Nanobody variants against a Nonomuraea polyketide cyclase / dehydrase and lipid transport protein

Target sequence: MYAYEHALDTTAPAAAVWARYAAVNDWTAWDTGLLQVDLEGPFEVGTEGTMTPAGQHTVRFRIVELVTNELFTDETVVAGMTLRFIHRLTETETGTRVVHRVEITGPGAEQIGPAVTSDVPEAMAALVKLAEES

Starting nanobody, numbered sequentially rather than by an antibody scheme: QVQLVESGGGLVQPGGSLRLSCAASGFLKDAFLMSWVRQAPGEGFEWVSSIFDDGTTYDGDSAKGRFTTSRDDAKNTLYLQMSNLQPEDTGVYYCATYDFEKDEHLYASWGQGTQVTVSS

A model of the two together, with the target as the first chain:
């Protein structure tokens, strides 16, 4: 198993950050590696979606955990591996602590881990900047 | 953009062998991870095997002991040597490239596939 975690504090309230997660079609505004993201239903556990990185094939994902304003996790299965992207919000005295965690299981998880997670801090910085501007 | 063309499929008797090829137009040398996936009629995609740019391979349960994956970066080609084929191996076989270094999320490119039919 490969696991990676990064934390960032923001002055934005948790609900403002959560609004960016809930607007799934707009994830491309802070996760700049995505060309398109579509959720095929409501933002809740069990809903599937598609994301299209710069390539020919769209990847499917599923919401597997969701507690409004606190936690959501999406899951992708690819090349025999399961990638879980965990997003946790905790209120602080001056705003919100944002934690993104990536857990990868399956054959080759340790080999892809560094590449999959290399831009997580940059994406989080973009995310909180958008939340602070709204 | 990388374009991928699978070939080498065909009709084979149970217990037979086939060698599939995946020719890449473009920059296979930048492909960190390549995989073979397959789709049986009316079913979803099944991961068959993977090979990393350092030559490390991983096999799915269906491939263990029977299939060998290799890559030749000088020829921009991925191979799948299949042996002891059974009717359950029937399907369309795709090669895929994945690029994790350019994006936080998976990039995948797939070819159009090559048909493998195992029938007596």
């Amino acid at each position: 198993m490969y696991a990676y975690e990064h934390a960032l504090d923001t002055t934005a309230p948790a609900a403002a950050v959560w609004a960016r997660y809930a607007a799934v079609n707009d994830w491309t505004a802070w996760d700049t590696g995505l060309l398109q993201v579509d959720l095929e239903g409501p933002f809740e556990v069990g809903t599937e979606g598609t994301m299209t990185p710069a390539g020919q094939h769209t990847v499917r994902f599923r919401i597997v955990e969701l507690v409004t304003n606190e936690l959501f996790t999406d899951e992708t299965v690819v090349a025999g591996m399961t990638l879980r992207f965990i997003h946790r919000l905790t209120e602080t005295e001056t705003g919100t602590r944002v934690v993104h965690r990536v857990e990868i299981t399956g054959p080759g998880a340790e080999q892809i881990g560094p590449a999959v997670t290399s831009d997580v801090p940059e994406a989080m910085a973009a995310l909180v900047k958008l939340a602070e501007e709204s | 953009q990388v374009q991928l063309v699978e070939s080498g499929g065909g009709l084979v008797q149970p217990g037979g062998s086939l060698r599939l090829s995946c020719a890449a137009s473009g920059f296979l040398k930048d492909a960190f991870l390549m995989s073979w996936v397959r789709q049986a009629p009316g079913e979803g995609f099944e991961w068959v095997s993977s090979i990393f740019d350092d030559g490390t391979t991983y096999d799915g349960d269906s491939a263990k002991g029977r299939f060998t994956t290799s890559r030749d970066d000088a020829k921009n080609t991925l191979y799948l040597q299949m042996s002891n084929l059974q009717p359950e191996d029937t399907g369309v076989y795709y090669c895929a490239t994945y690029d994790f270094e350019k994006d936080e999320h998976l990039y995948a490119s797939w070819g159009q596939g090559t048909q493998v039919t195992v029938s007596s």

Nothing here is measured: all structures and effects on binding are model predictions.

Variant 1. Tyr58Leu is a far poorer predicted binder than the starting design. In CDR2, Tyr58 rests against the target's Pro107 and Gly108 and hydrogen-bonds to its Gln111. With leucine, no reliable binding mode emerges. It has neither a flat ring to lay on that loop nor a hydroxyl, and either loss could matter.

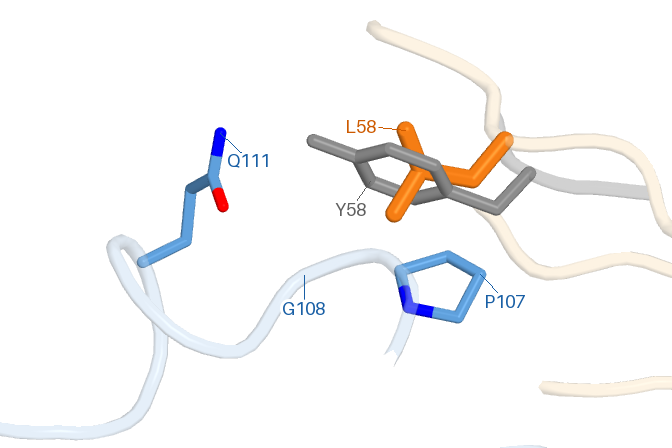
Tyr58Leu beside target Pro107, Gly108 and Gln111, with the old side chain gray, the new one orange and target residues blue. Only one of the repeated predictions is pictured each time, with dashes for its possible hydrogen bonds; the description keeps to bonds found in a majority of the models.

Variant 2. With Ser50Tyr + Thr56Asp + Asp103Thr, predicted affinity is much lower, and the nanobody cannot be placed with confidence. In CDR2, Ser50 only grazes target Ala79, and Thr56 grazes target Gln111. Removing CDR3's Asp103 should ease repulsion from target Asp31, but any benefit is hidden, perhaps by crowding from the tyrosine or by the new charge at 56.

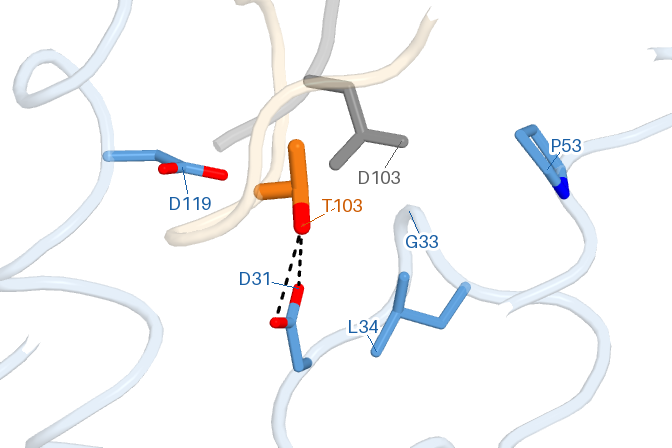
Asp103Thr near target Asp31, Gly33, Leu34, Pro53 and Asp119.

Variant 3. Phe52Met sharply reduces predicted binding. The CDR2 phenylalanine lies on target Gly108, Gln111 and Ile112, whereas methionine leaves the complex uncertain. Both are hydrophobic, so this patch probably needs the broad, rigid face of a ring.

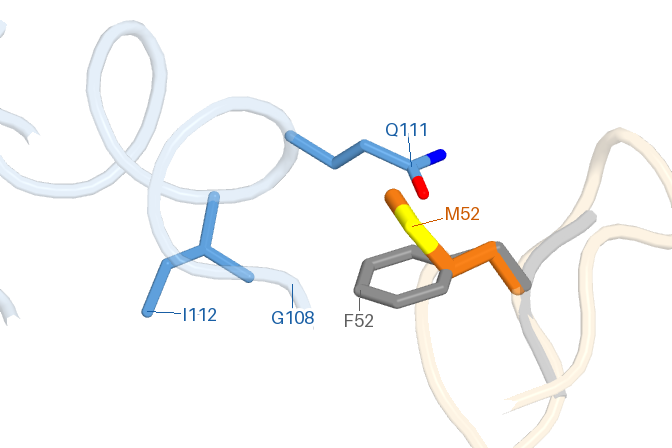
Phe52Met, overlaid on the earlier pose, with target Gly108, Gln111 and Ile112.

Variant 4. Tyr58Pro is computed to be strongly unfavorable, with no dependable pose. Like leucine, proline cannot reproduce the tyrosine's ring packing on target Pro107 and Gly108 or its hydrogen bond to Gln111. It may also distort the binder's backbone.

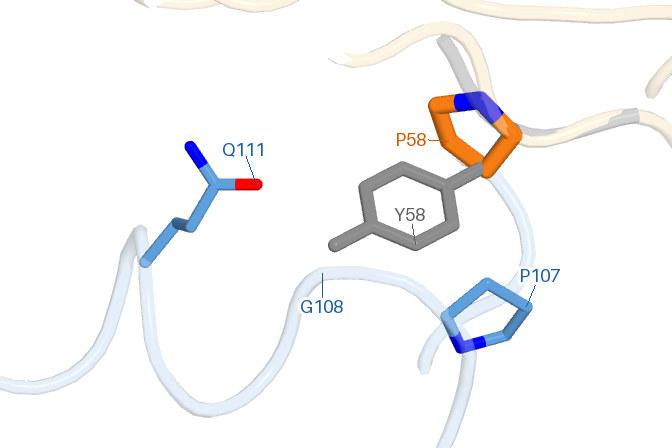
Tyr58Pro, overlaid on the earlier pose, with target Pro107, Gly108 and Gln111.

Variant 5. Lys102Gly + Glu104Tyr improves predicted binding and becomes the current lead. In CDR3, Glu104 lay against target Val120, close to the like charge of Asp31. Tyr104 instead packs against target Leu34 and hydrogen-bonds to His87. Lys102 had no stable contact, while Gly102 brushes target Ala115, Val116 and Asp119. Relief of repulsion and a more pliable loop may both help, though their effects cannot be separated.

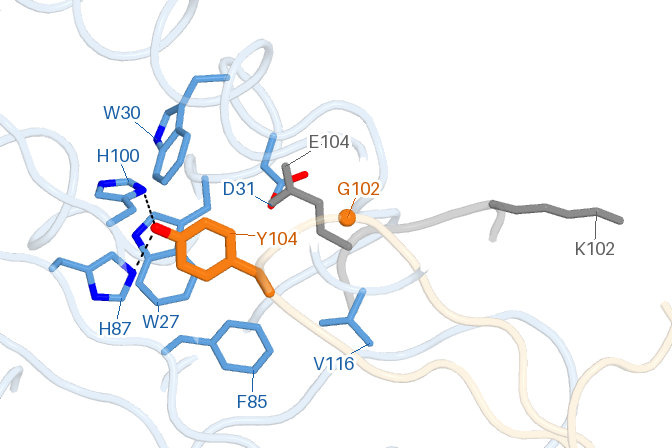
Glu104Tyr and Lys102Gly, with the old binder overlaid on the new pose, near target Trp27, Trp30, Asp31, Phe85, His87 and Val116.

Variant 6. Predicted affinity is higher for Ala31Ile + Asp103Tyr + His105Gln, which takes over as the current lead. Tyr103 removes the remaining acid near target Asp31 and packs against target Trp30, Asp31, Phe85, His100, Val102 and Val120. It hydrogen-bonds to target His87 and His100, while its backbone keeps a bond to Val116 and adds one to Asp119. Gln105 retains the histidine's contact with target Gly33 and Leu34 and adds hydrogen bonds to Asp31 and Asp119. Binder position 31, in CDR1, makes no lasting contact either way. The pattern suggests an aromatic pocket filled by a ring, with a neutral donor serving the nearby acids, but no mutation is tested alone.

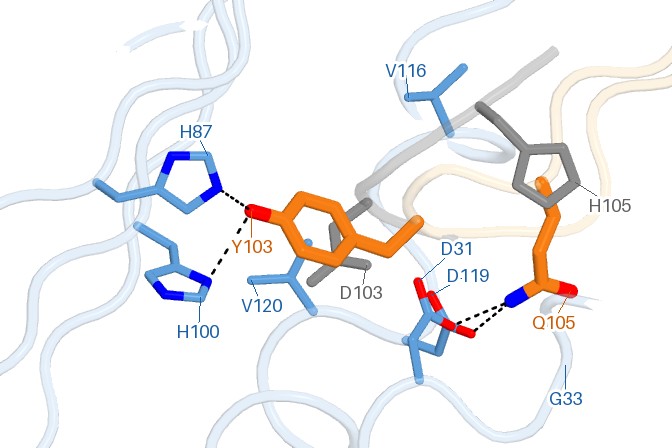
Asp103Tyr and His105Gln among target Asp31, Gly33, His87, His100, Val116, Asp119 and Val120.

Variant 7. Ser35Met + Gly102Ile + Tyr107Gln is a much poorer predicted binder than the current lead, and no convincing complex forms. In the lead, CDR1's Ser35 skims target Ala79, and Gly102 makes a backbone hydrogen bond with target Ala115. Tyr107, in CDR3, packs against target Thr52 and bonds to the backbone of Gly33. Added bulk at the two small positions or loss of the ring could each be responsible.

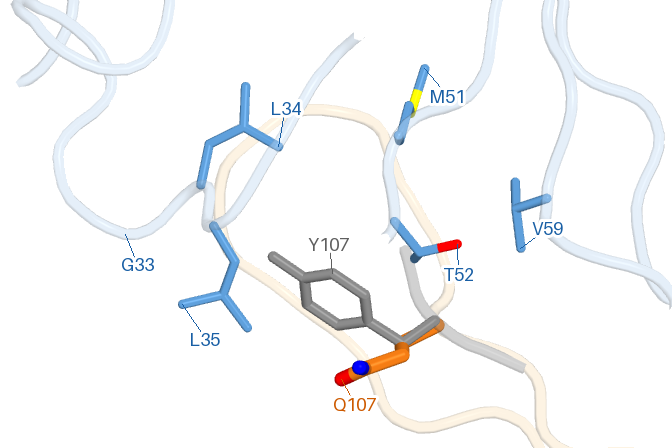
Tyr107Gln, overlaid on the earlier pose, near target Gly33, Leu34, Met51 and Thr52.

Variant 8. For Phe100Ser + Gly102Arg, predicted binding is greatly reduced and the pose is unresolved. Phe100, in CDR3, covers target Val78, Ile112 and Val116, a hydrophobic patch that serine is too small and polar to fill. Arginine might have paired with target Asp119, but it may instead obstruct the close backbone approach that Gly102 makes to target Ala115.

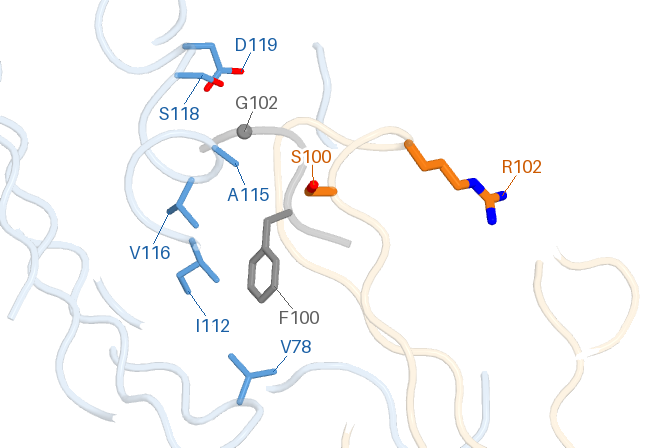
Gly102Arg and Phe100Ser, overlaid on the earlier pose, with target Val78, Ile112, Ala115, Val116 and Asp119.

Variant 9. Phe32Glu + Tyr98Phe + Tyr104Gly has lower predicted affinity. In the current lead, Tyr104 packs against target Trp27, Leu34, Met51, Asp74, Phe85 and His87, hydrogen-bonding to Asp74 and His87. Glycine merely brushes target Asp31 and Leu34. In CDR1, Glu32 trades the phenylalanine's packing on target Ile112 for glancing contact, while CDR3's Phe98 preserves the contacts with target Val78 and Ala79. Binder Asp54 gains a hydrogen bond to target Gln111, but the lost rings at 32 and 104 probably outweigh it.

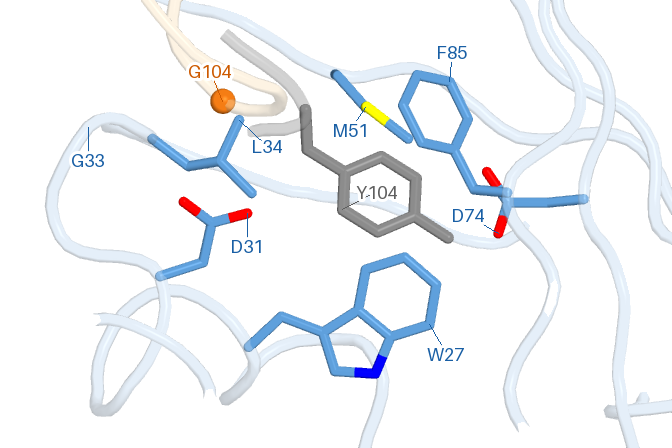
Tyr104Gly with target Trp27, Asp31, Leu34, Met51, Asp74 and Phe85.

Variant 10. Ser35Thr is computed to be unfavorable. Both side chains make only marginal contact with target Ala79, although binder Gln105 loses its packing against target Leu34. The extra methyl group might nudge CDR3, but the contacts offer no clear explanation.

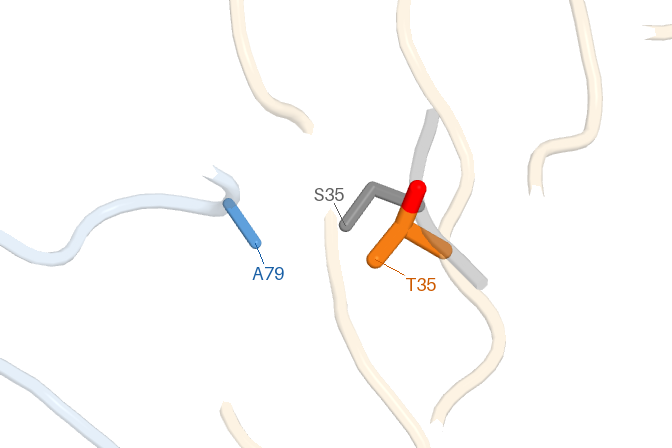
Ser35Thr beside target Ala79.

Variant 11. Predicted affinity is far lower with Phe52Leu + Tyr98Leu + Tyr104Val, and no trustworthy pose remains. Three rings disappear at once: from the target's Gly108, Gln111 and Ile112, from its Val78 and Ala79, and from the pocket around its Phe85. Valine also cannot hydrogen-bond to target Asp74 or His87. The result agrees with Phe52Met in suggesting that aliphatic groups are poor substitutes, without showing which loss dominates.

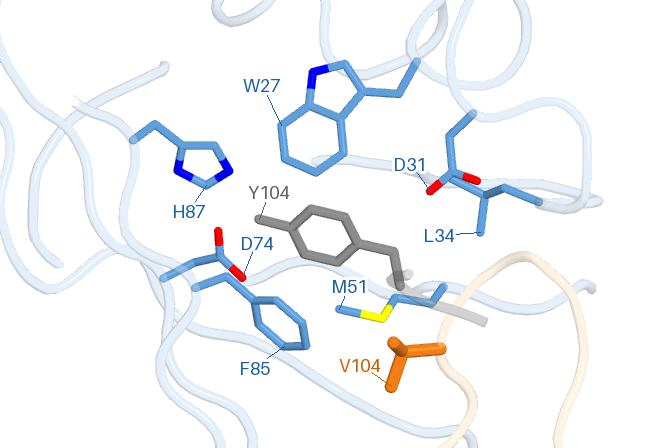
Tyr104Val, overlaid on the earlier pose, with target Trp27, Leu34, Met51, Asp74, Phe85 and His87.

Variant 12. Asp99Gln is a better predicted binder and is carried forward as the current lead. Neither residue at this CDR3 position touches the target consistently, so contacts do not account for the gain. Removing a negative charge from a loop that binds among acidic residues may help, as might a change in the loop's preferred shape.

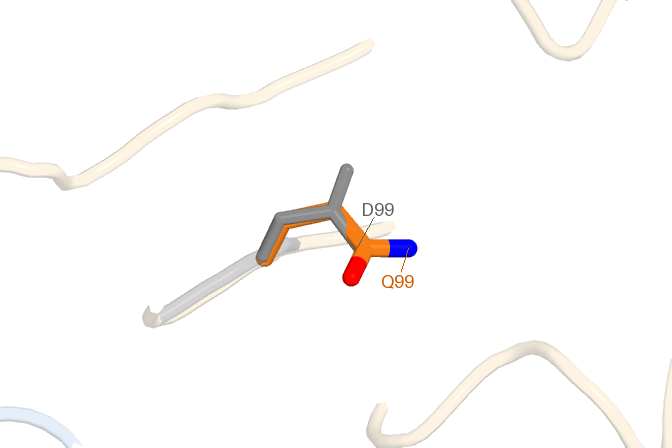
Asp99Gln, with no target residue close enough to be drawn.

Variant 13. Gly102Trp + Tyr107Pro strongly reduces predicted binding. The pose shifts, and the backbone bond from position 102 to target Ala115 gives way to light contact with Ser118 and Asp119. Pro107 leaves target Thr52 and just reaches Gly55. Binder Tyr103 loses target Trp30 and Phe85, suggesting that CDR3 is partly unseated. New contacts from binder Gln99 and Ala108 around target Gln56 and His57 do not appear to compensate.

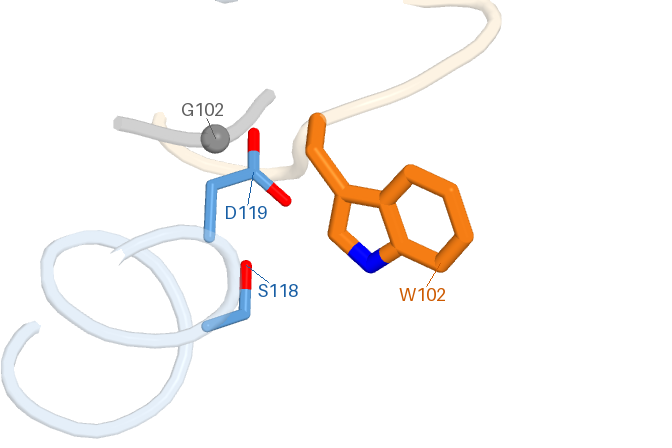
Gly102Trp near target Ser118 and Asp119, with the old binder overlaid on the new pose.

Variant 14. Ser35Asn + Ser50Phe is computed to be highly unfavorable. Asn35 grazes target Ala79 as serine did, and Phe50 adds packing against target Ala79 and Pro107. However, framework Trp47 loses its hydrogen bond to the backbone of target Ala79. Binder Tyr103 also stops packing on target His100, and Gln105 no longer bonds to target Asp31. Extra bulk here seems to disturb more useful contacts than it creates.

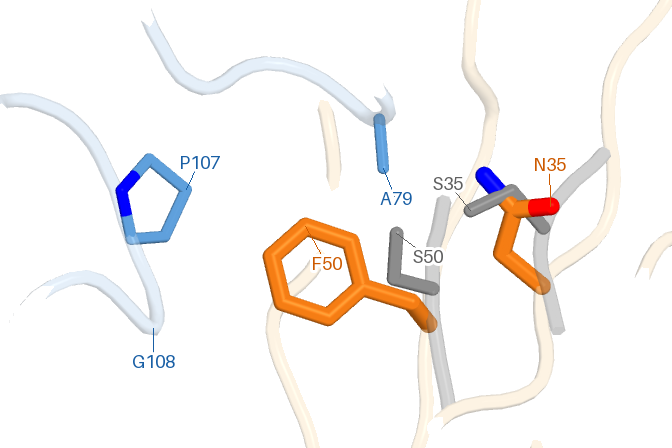
Ser50Phe and Ser35Asn beside target Ala79, Pro107 and Gly108.

Variant 15. With Phe32Gly, predicted affinity is much lower. The phenylalanine packs against target Gln111 and Ile112, and glycine has no persistent contact. Binder Leu106 also moves from target Leu83 to Val59 and Val78. This single mutation suggests that the ring covering Ile112 matters, consistent with the variant containing Phe32Glu.

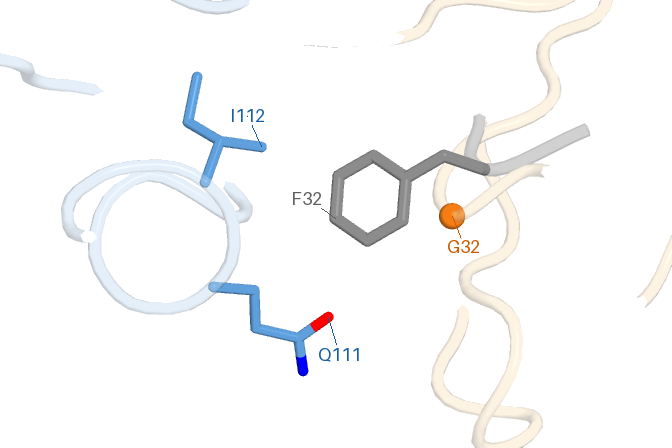
Phe32Gly beside target Gln111 and Ile112.

The best design overall is variant 12, a far better predicted binder than the start, with a confidently modelled interface. It carries Ala31Ile + Asp99Gln + Lys102Gly + Asp103Tyr + Glu104Tyr + His105Gln.

Final sequence: QVQLVESGGGLVQPGGSLRLSCAASGFLKDIFLMSWVRQAPGEGFEWVSSIFDDGTTYDGDSAKGRFTTSRDDAKNTLYLQMSNLQPEDTGVYYCATYQFEGYYQLYASWGQGTQVTVSS

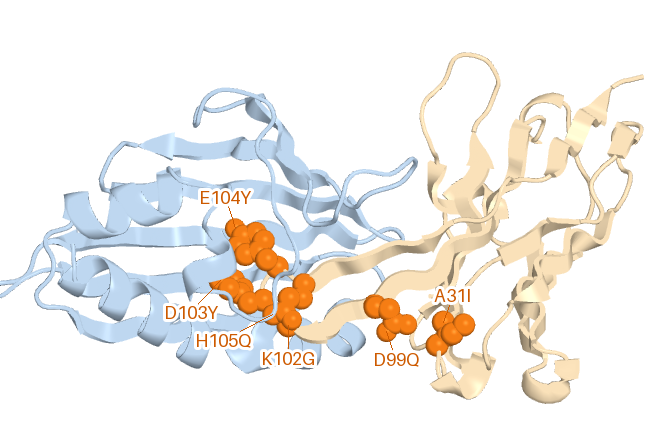
The final complex, with the target pale blue, the binder pale orange and side chains that differ from the start as orange spheres.

For this target, the predictions favor a neutral, aromatic CDR3 tip. Binder Tyr103 and Tyr104 fill the pocket lined by target Trp27, Trp30 and Phe85 while hydrogen-bonding to its Asp74, His87 and His100. Binder Gln105 serves target Asp31 and Asp119, and Gly102 sits backbone to backbone with target Ala115. Glutamine is preferred to aspartate at binder position 99.

The predictions also favor rings outside the pocket. Binder Phe32, Phe52 and Phe100 cluster around target Ile112, Tyr58 covers the target's Pro107 loop and bonds to its Gln111, and Trp47 and Tyr98 flank target Ala79. Single mutations support positions 32, 52 and 58 most directly.

The changes to avoid are acids near target Asp31 and swaps of these rings for small or aliphatic side chains. Enlarging binder Ser35 is also disfavored, as is bulk at 50 or 102, although those two positions are tested only alongside other mutations.